A methionine flanked by a glutamate and a glycine marks this site on nitrogen regulatory protein P-II from Nitrososphaerota, a mostly helical surface mixing greasy and polar side chains. The binder was a nanobody, numbered here sequentially along its chain. Every structure and outcome below was computed, and nothing was measured.

Target sequence: MKRIEAIIPSNRLNLIVAAIEEMGVSGITTIESKGRGKAARPSLRSSRGTSTQIAEYNSLITIITIVEDSRVDQIIGTILNVASTGSSGDGKIFISSVDDIIDIQTKKKDIV

Starting nanobody: EVQLVESGGGLVQAGGSLRLSCVASGIIIEKKALAWYRQPPGNERDWVATIFLEILSYADSVKGRFTVSRDNAKNTLYLQMNSLEPEDTATYYCWDGRRKIWGQGTLVTVSS

Here is the predicted structure of the unmutated complex.
């Protein structure tokens, strides 16, 4: 099993979630977070004002899912296709191995 | 009942082309995520391509050579395979991840 953590701009969330759910991924966690990467921080502007403010952090969504090894490439390929614009601030995907899964209801290890 | 039936496999020389078909019954594929996987002899199934709505995603090994498409009127998924290499030799499967349904597969053999 692999843990896929995708940190993406929030405007991509709904399409990515819809796509990976149709691919049979059932366990999806989303986390709203603030992040600072190497990309320049956006300037914030009031739609009614003349002031410009520099946002302290970008608004990002983290998608976490755990999938079989054989499905990792499909999920990553889909996330990249939807989320990538080629510009800075597109986000990152982290992939890690899952050694053990323990079901809190049953108190037993799941087979990984 | 939902069924996926692949066809179009065969023997082809390196550099040649084939088009695979996957006819679906029991579902309407227009708004579904469907994928092609392949299983080389003695190996695990590898992801090849996914189609979901307007989103087309490809494994790096086939990008630029393979094209996934859909004919909604025929309820059929296609894989156009060009510039075939011996490493493309595999049984090719159609996959519906949400329903966890595989087709029976079609064998593609690419000879040198």
């Amino acid at each position: 099993m692999k843990r896929i953590e995708a940190i993406i701009p929030s405007n991509r969330l709904n399409l990515i979630v819809a796509a990976i759910e149709e691919m049979g991924v059932s366990g999806i966690t989303t986390i709203e977070s603030k992040g600072r990467g190497k990309a320049a921080r956006p300037s914030l502007r009031s739609s009614r004002g003349t002031s410009t403010q520099i946002a302290e952090y970008n608004s990002l969504i983290t998608i976490i899912t755990i999938v079989e090894d054989s499905r990792v490439d499909q999920i990553i390929g889909t996330i990249l296709n939807v989320a990538s614009t080629g510009s800075s601030g597109d986000g990152k995907i982290f992939i890690s191995s899952v050694d053990d899964i323990i079901d809190i209801q049953t108190k037993k290890k799941d087979i990984v | 009942e939902v069924q996926l039936v692949e066809s179009g496999g065969g023997l082809v020389q390196a550099g040649g082309s084939l088009r695979l078909s996957c006819v679906a019954s029991g579902i309407i594929i227009e708004k579904k995520a469907l994928a092609w996987y392949r299983q080389p002899p003695g190996n695990e199934r590898d992801w090849v391509a996914t189609i979901f709505l307007e989103i087309l995603s490809y494994a790096d090994s086939v990008k630029g050579r393979f094209t996934v498409s859909r004919d909604n009127a025929k309820n059929t998924l296609y894989l156009q395979m060009n510039s075939l290499e011996p490493e493309d030799t595999a049984t090719y499967y159609c996959w519906d991840g949400r329903r966890k349904i595989w087709g029976q597969g079609t064998l593609v053999t690419v000879s040198s």

At the start, the nanobody's CDR1 and CDR3 met target E22, M23 and G24. CDR2 reached from target A18 and A19 across to N81 and V82, while framework residues Y37 and W47 lay against target Q74. Each mutant was made from the running best, initially this design, and compared with it.

## Mutant 1: G97D

G97, in CDR3, only grazed target E22, M23 and G24. The G97D mutation severely compromised predicted affinity and was dropped. No reliable pose emerged, perhaps because aspartate brought negative charge close to E22.

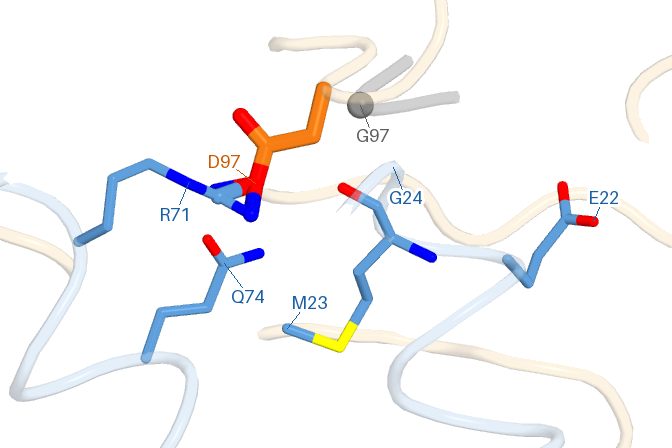
G97D near E22, M23 and R71, with the old side chain gray, the new one orange and target residues blue. Here and below, any dashes link polar atoms that lie close in one sampled model; only those that persist from model to model count as bonds in the text.

## Mutant 2: R98K

R98, in CDR3, made a salt bridge to target E22 and hydrogen bonds to the backbones of E21 and E22. After R98K, the binder was predicted to bind tighter, and it became the running best. Lysine kept the salt bridge and lay against G24, but the backbone bonds went, as did binder Y37's packing against target Q74. These contacts did not clearly explain the gain.

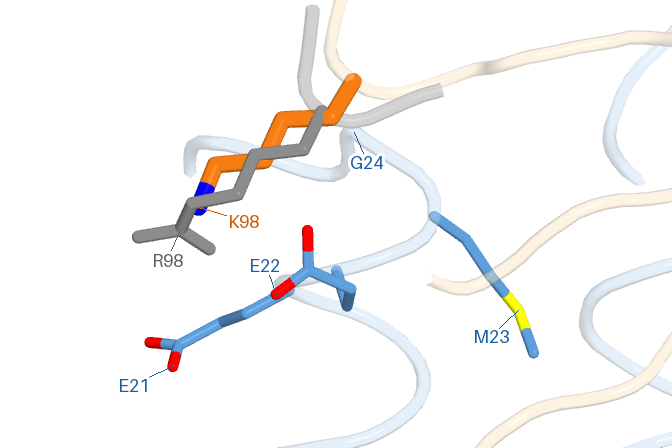
R98K beside target E21, E22 and G24.

## Mutant 3: K32E/F52I/S57D/G97K

K32 in CDR1 brushed target E22, and F52 in CDR2 covered A18, A19 and E22. S57 skimmed target G77, T78 and N81, while G97 now made a backbone hydrogen bond to R71. The modelled interface after these mutations was far less stable, and they were discarded. With no trustworthy pose and three charge changes, no single cause could be assigned.

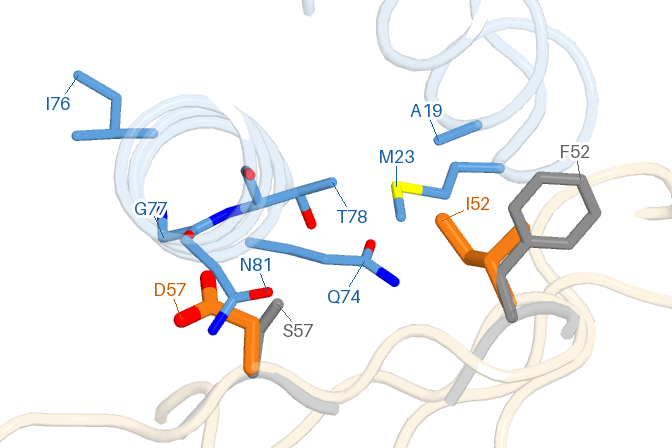
F52I and S57D laid onto the earlier pose, near target A19, T78 and N81.

## Mutant 4: A33K/A35E/I55L/S57R

In CDR1, A33 rested against target E22 and M23, and A35 grazed Q74. In CDR2, I55 contacted target L15 and V82, and S57 lay loosely near T78. This variant's predicted engagement faded sharply, so it was set aside. Its placement was uncertain, possibly because three small residues had become large and charged.

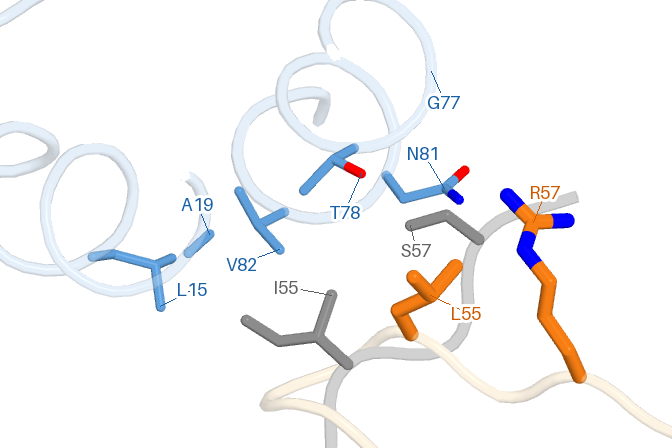
I55L and S57R near target L15, T78, N81 and V82.

## Mutant 5: A33K

Here A33, with its methyl group against target E22 and M23, was changed alone. The mutation cost much of the predicted affinity and was not kept. No convincing complex formed. Although lysine could in principle pair with E22, there was probably no room for it.

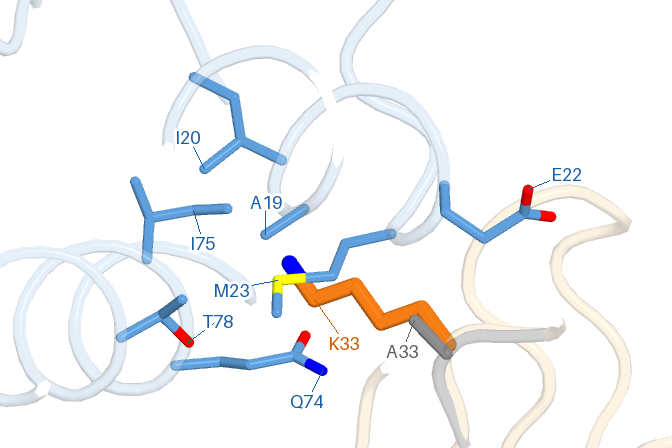
A33K laid onto the earlier pose, near target E22 and M23.

## Mutant 6: F52D/S57N/G97L/K98R

F52 covered target A18 and A19, S57 skimmed T78, G97 bonded to R71, and K98 paired with E22. After these mutations, the binder was expected to bind far more loosely, and the running best stood. The pose was unresolved. Aspartate facing two alanines was one possible cause among several.

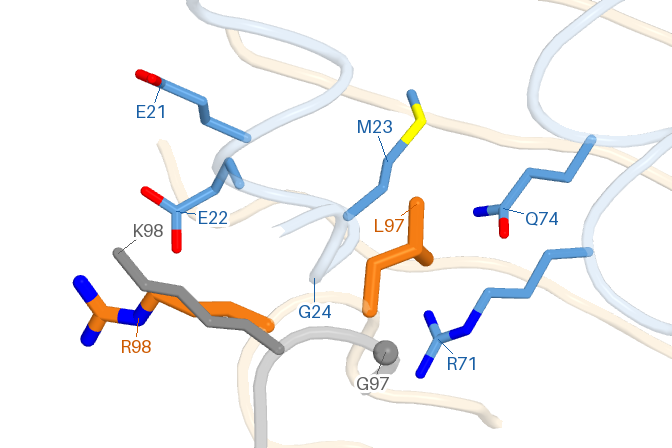
K98R and G97L laid onto the earlier pose, near target E22, M23 and R71.

## Mutant 7: A33G/T50H/F52S/G97M

A33 touched target E22 and M23, and T50 in CDR2 hydrogen-bonded to Q74. F52 still covered target A18, A19 and E22, and G97 bonded to R71. The resulting interface was predicted to be more stable, and all four mutations were carried forward.

H50, S52 and M97 all contacted target M23, while G33 only brushed E22. H50 also lay against target Q74 and hydrogen-bonded to T78, and S52 bonded to the backbone of A19. Binder L53 settled onto target A18 and A19, though W47 and I55 lost some contacts. Shrinking two side chains while enlarging two others plausibly improved the fit around M23, but this mutant could not apportion the credit.

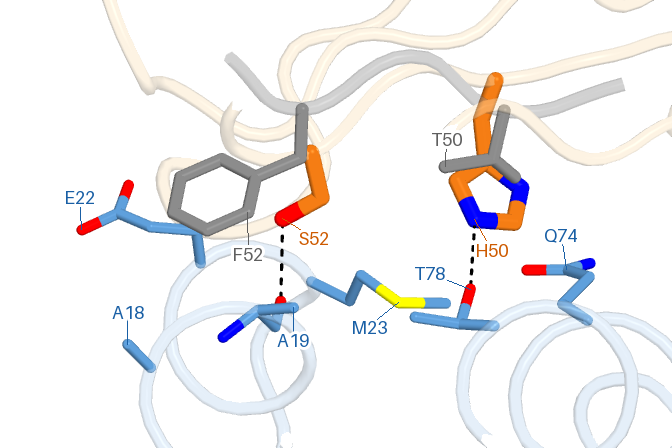
F52S and T50H around target A19, M23, Q74 and T78.

## Mutant 8: K98H

K98 lay against target E22 and G24 and formed a salt bridge with E22. The K98H variant's computed engagement fell steeply, and lysine stayed. No dependable pose was found. Histidine, shorter and mostly neutral, probably could not sustain the salt bridge.

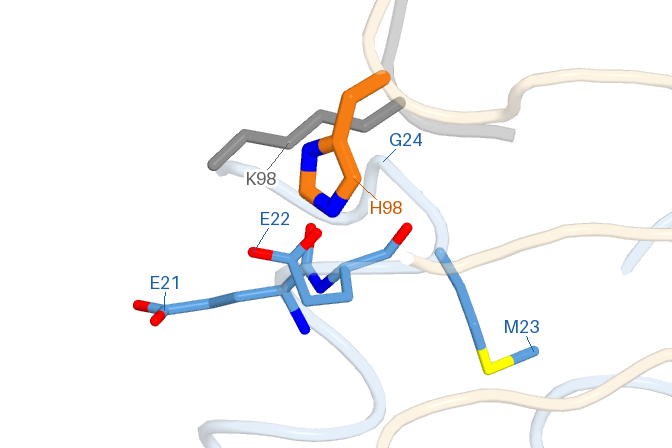
K98H laid onto the earlier pose, beside target E22 and G24.

## Mutant 9: G33D

G33 made only glancing contact with target E22. The G33D mutation greatly weakened predicted affinity and was rejected. The complex could not be placed reliably, and both crowding and repulsion from E22 were plausible causes.

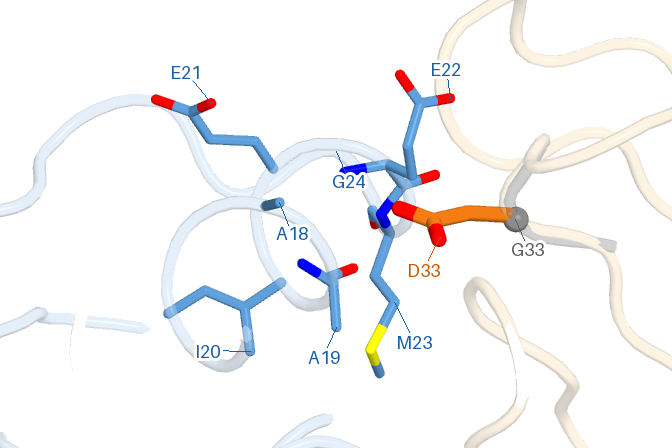
G33D laid onto the earlier pose, near target A19, E22 and M23.

## Mutant 10: S57T

S57, in CDR2, still only skimmed target G77, T78 and N81. After S57T, modelled binding was tighter, making this the running best. Threonine nestled against G77 and hydrogen-bonded to T78 and N81. Its extra methyl group may have filled space beside the glycine while steadying the hydroxyl.

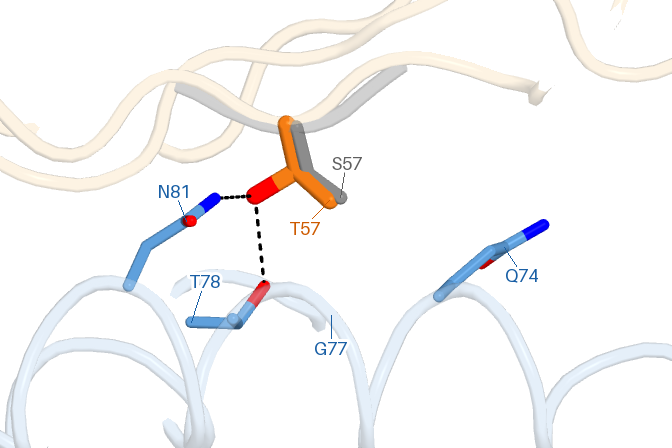
S57T against target G77, T78 and N81.

## Mutant 11: K32N

K32, in CDR1, lightly touched target E22. The interface after K32N was computed to be much less stable, so the mutation was dropped. No credible pose remained. So faint a contact hardly explained this, though lysine may have supplied longer-range attraction or supported the loop.

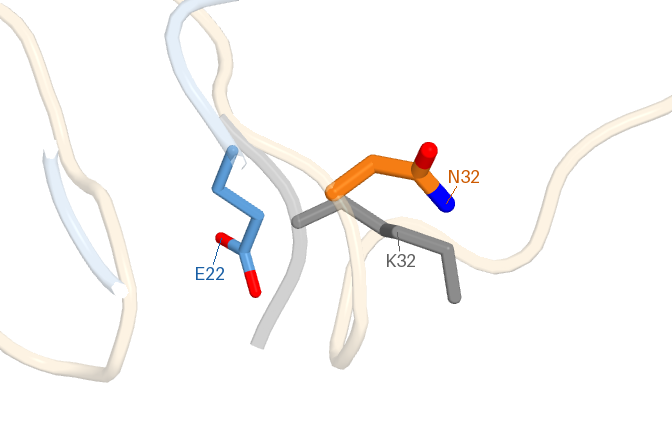
K32N near target E22.

## Mutant 12: K32R/G33L/H50T/K98R

K32 and G33 grazed target E22, and K98 paired with it. H50 contacted target M23, Q74 and T78. This variant's expected engagement dwindled drastically, and it went no further. Its pose was uncertain. Bulk at position 33 and loss of the histidine were both suspects, but neither was isolated.

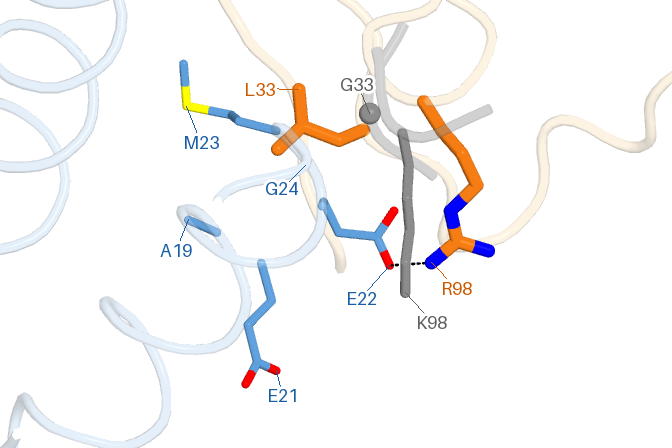
K98R and G33L near target A19, E22 and M23.

## Mutant 13: M97G

M97 lay against target M23. Reverting it with M97G sharply reduced predicted affinity, so methionine was retained. Glycine barely reached M23 and G24. Binder S52 also lost contact with target M23, and K98 with G24, although I55 regained L15. This single change supported a real contribution from M97 in the model, probably through hydrophobic packing between the two methionines.

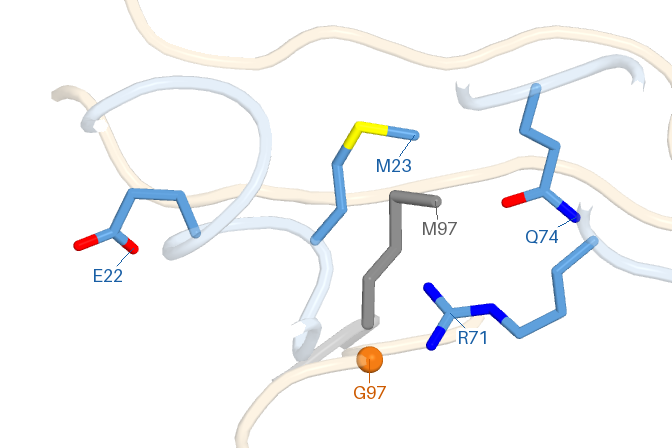
M97G near target E22, M23 and R71.

## Mutant 14: K31D

K31, in CDR1, had only marginal contact with target E22. After K31D, the binder was predicted to hold on far more weakly, and the change was discarded. Aspartate remained just as peripheral, while binder S52 lost contact with target M23. The contacts explained little, though reversing a charge near an acidic patch may have hurt.

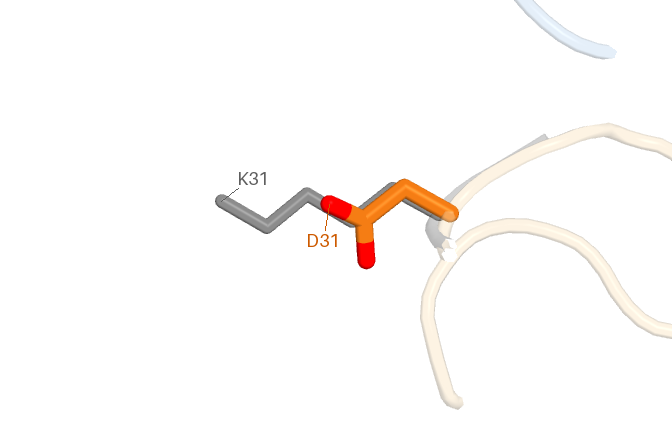
K31D, with no target residue close enough to be drawn.

## Mutant 15: K32S/L53F/L56I/R99L

K32 brushed target E22, L53 covered A18 and A19, and L56's backbone hydrogen-bonded to N81. R99, in CDR3, had no persistent partner. The modelled interface became far less stable, and none of these mutations was kept. Without a firm pose, the loss of two positive charges could not be separated from the reshaping of CDR2.

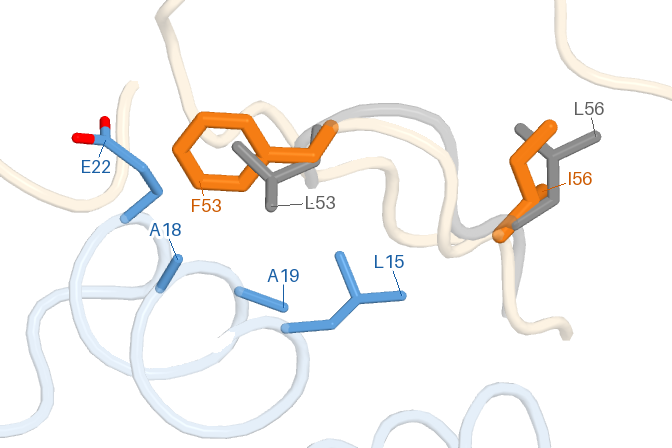
L53F and L56I laid onto the earlier pose, near target L15, A18 and A19.

## Mutant 16: L53I

L53, in CDR2, rested on the small hydrophobic side chains of target A18 and A19. The L53I variant's predicted engagement dropped heavily, so leucine stayed. No clear pose emerged. Isoleucine is equally large but branches nearer the backbone, which may have spoiled the fit or the loop's shape.

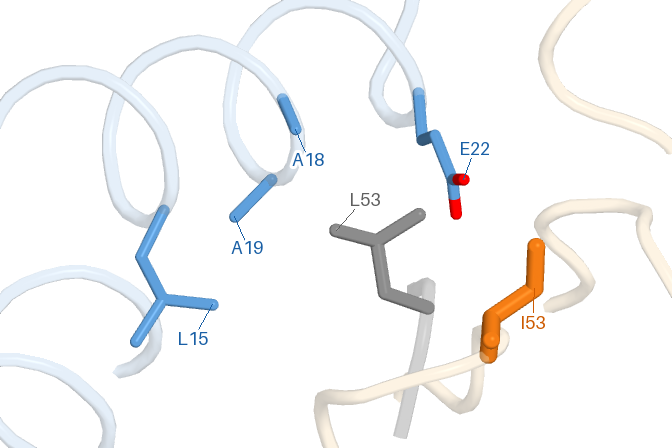
L53I beside target A18 and A19.

## Mutant 17: K98R

K98 still contacted target E22 and G24. The K98R mutation left predicted affinity about the same, and the running best kept lysine. Arginine made the same contacts, including the salt bridge to E22. Either long, positive side chain apparently served here, so lysine's earlier advantage may have depended on its surroundings.

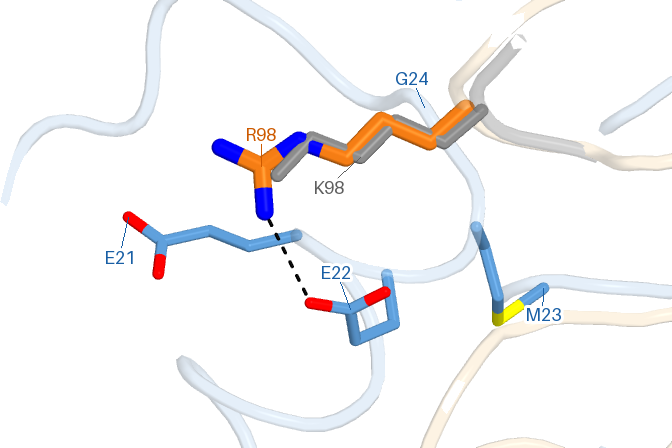
K98R beside target E22 and G24.

## Mutant 18: G33D

G33, grazing target E22, was again replaced by aspartate, now with T57 present. Binding was once more predicted to be much looser, and glycine remained. Again there was no reliable pose, consistent with a cramped position next to a negative charge.

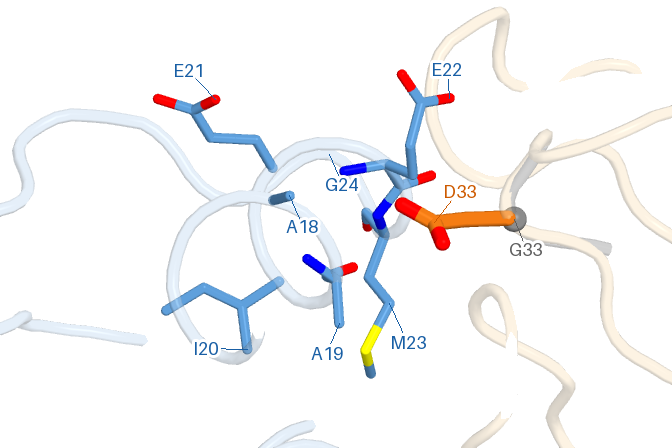
G33D laid onto the earlier pose, beside target E22 and M23.

## What the predictions favored

The overall best was mutant 10, carrying A33G/T50H/F52S/S57T/G97M/R98K. It had a confidently modelled interface and far better predicted binding than the start.

Final nanobody: EVQLVESGGGLVQAGGSLRLSCVASGIIIEKKGLAWYRQPPGNERDWVAHISLEILTYADSVKGRFTVSRDNAKNTLYLQMNSLEPEDTATYYCWDMKRKIWGQGTLVTVSS

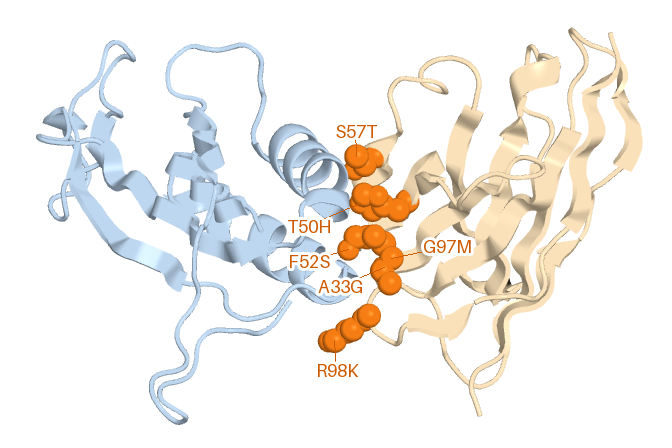
The final complex, with the target pale blue, the binder pale orange and side chains that differ from the start as orange spheres.

The predictions favored surrounding target M23 with methionine at binder position 97, alongside H50 and S52, which were introduced as part of a set. Target E22 called for lysine or arginine at 98, and target A18 and A19 suited leucine at 53. Threonine at 57 offered both packing against target G77 and hydrogen bonds to T78 and N81. Binder Y37 and W47 continued to hold target Q74, I55 met V82, and L56's backbone bonded to N81.

The predictions disfavored anything larger than alanine tried at binder position 33, aspartate at 31, 33 or 97, histidine at 98 and isoleucine at 53. They also favored keeping K31 and K32, however slight their direct contacts.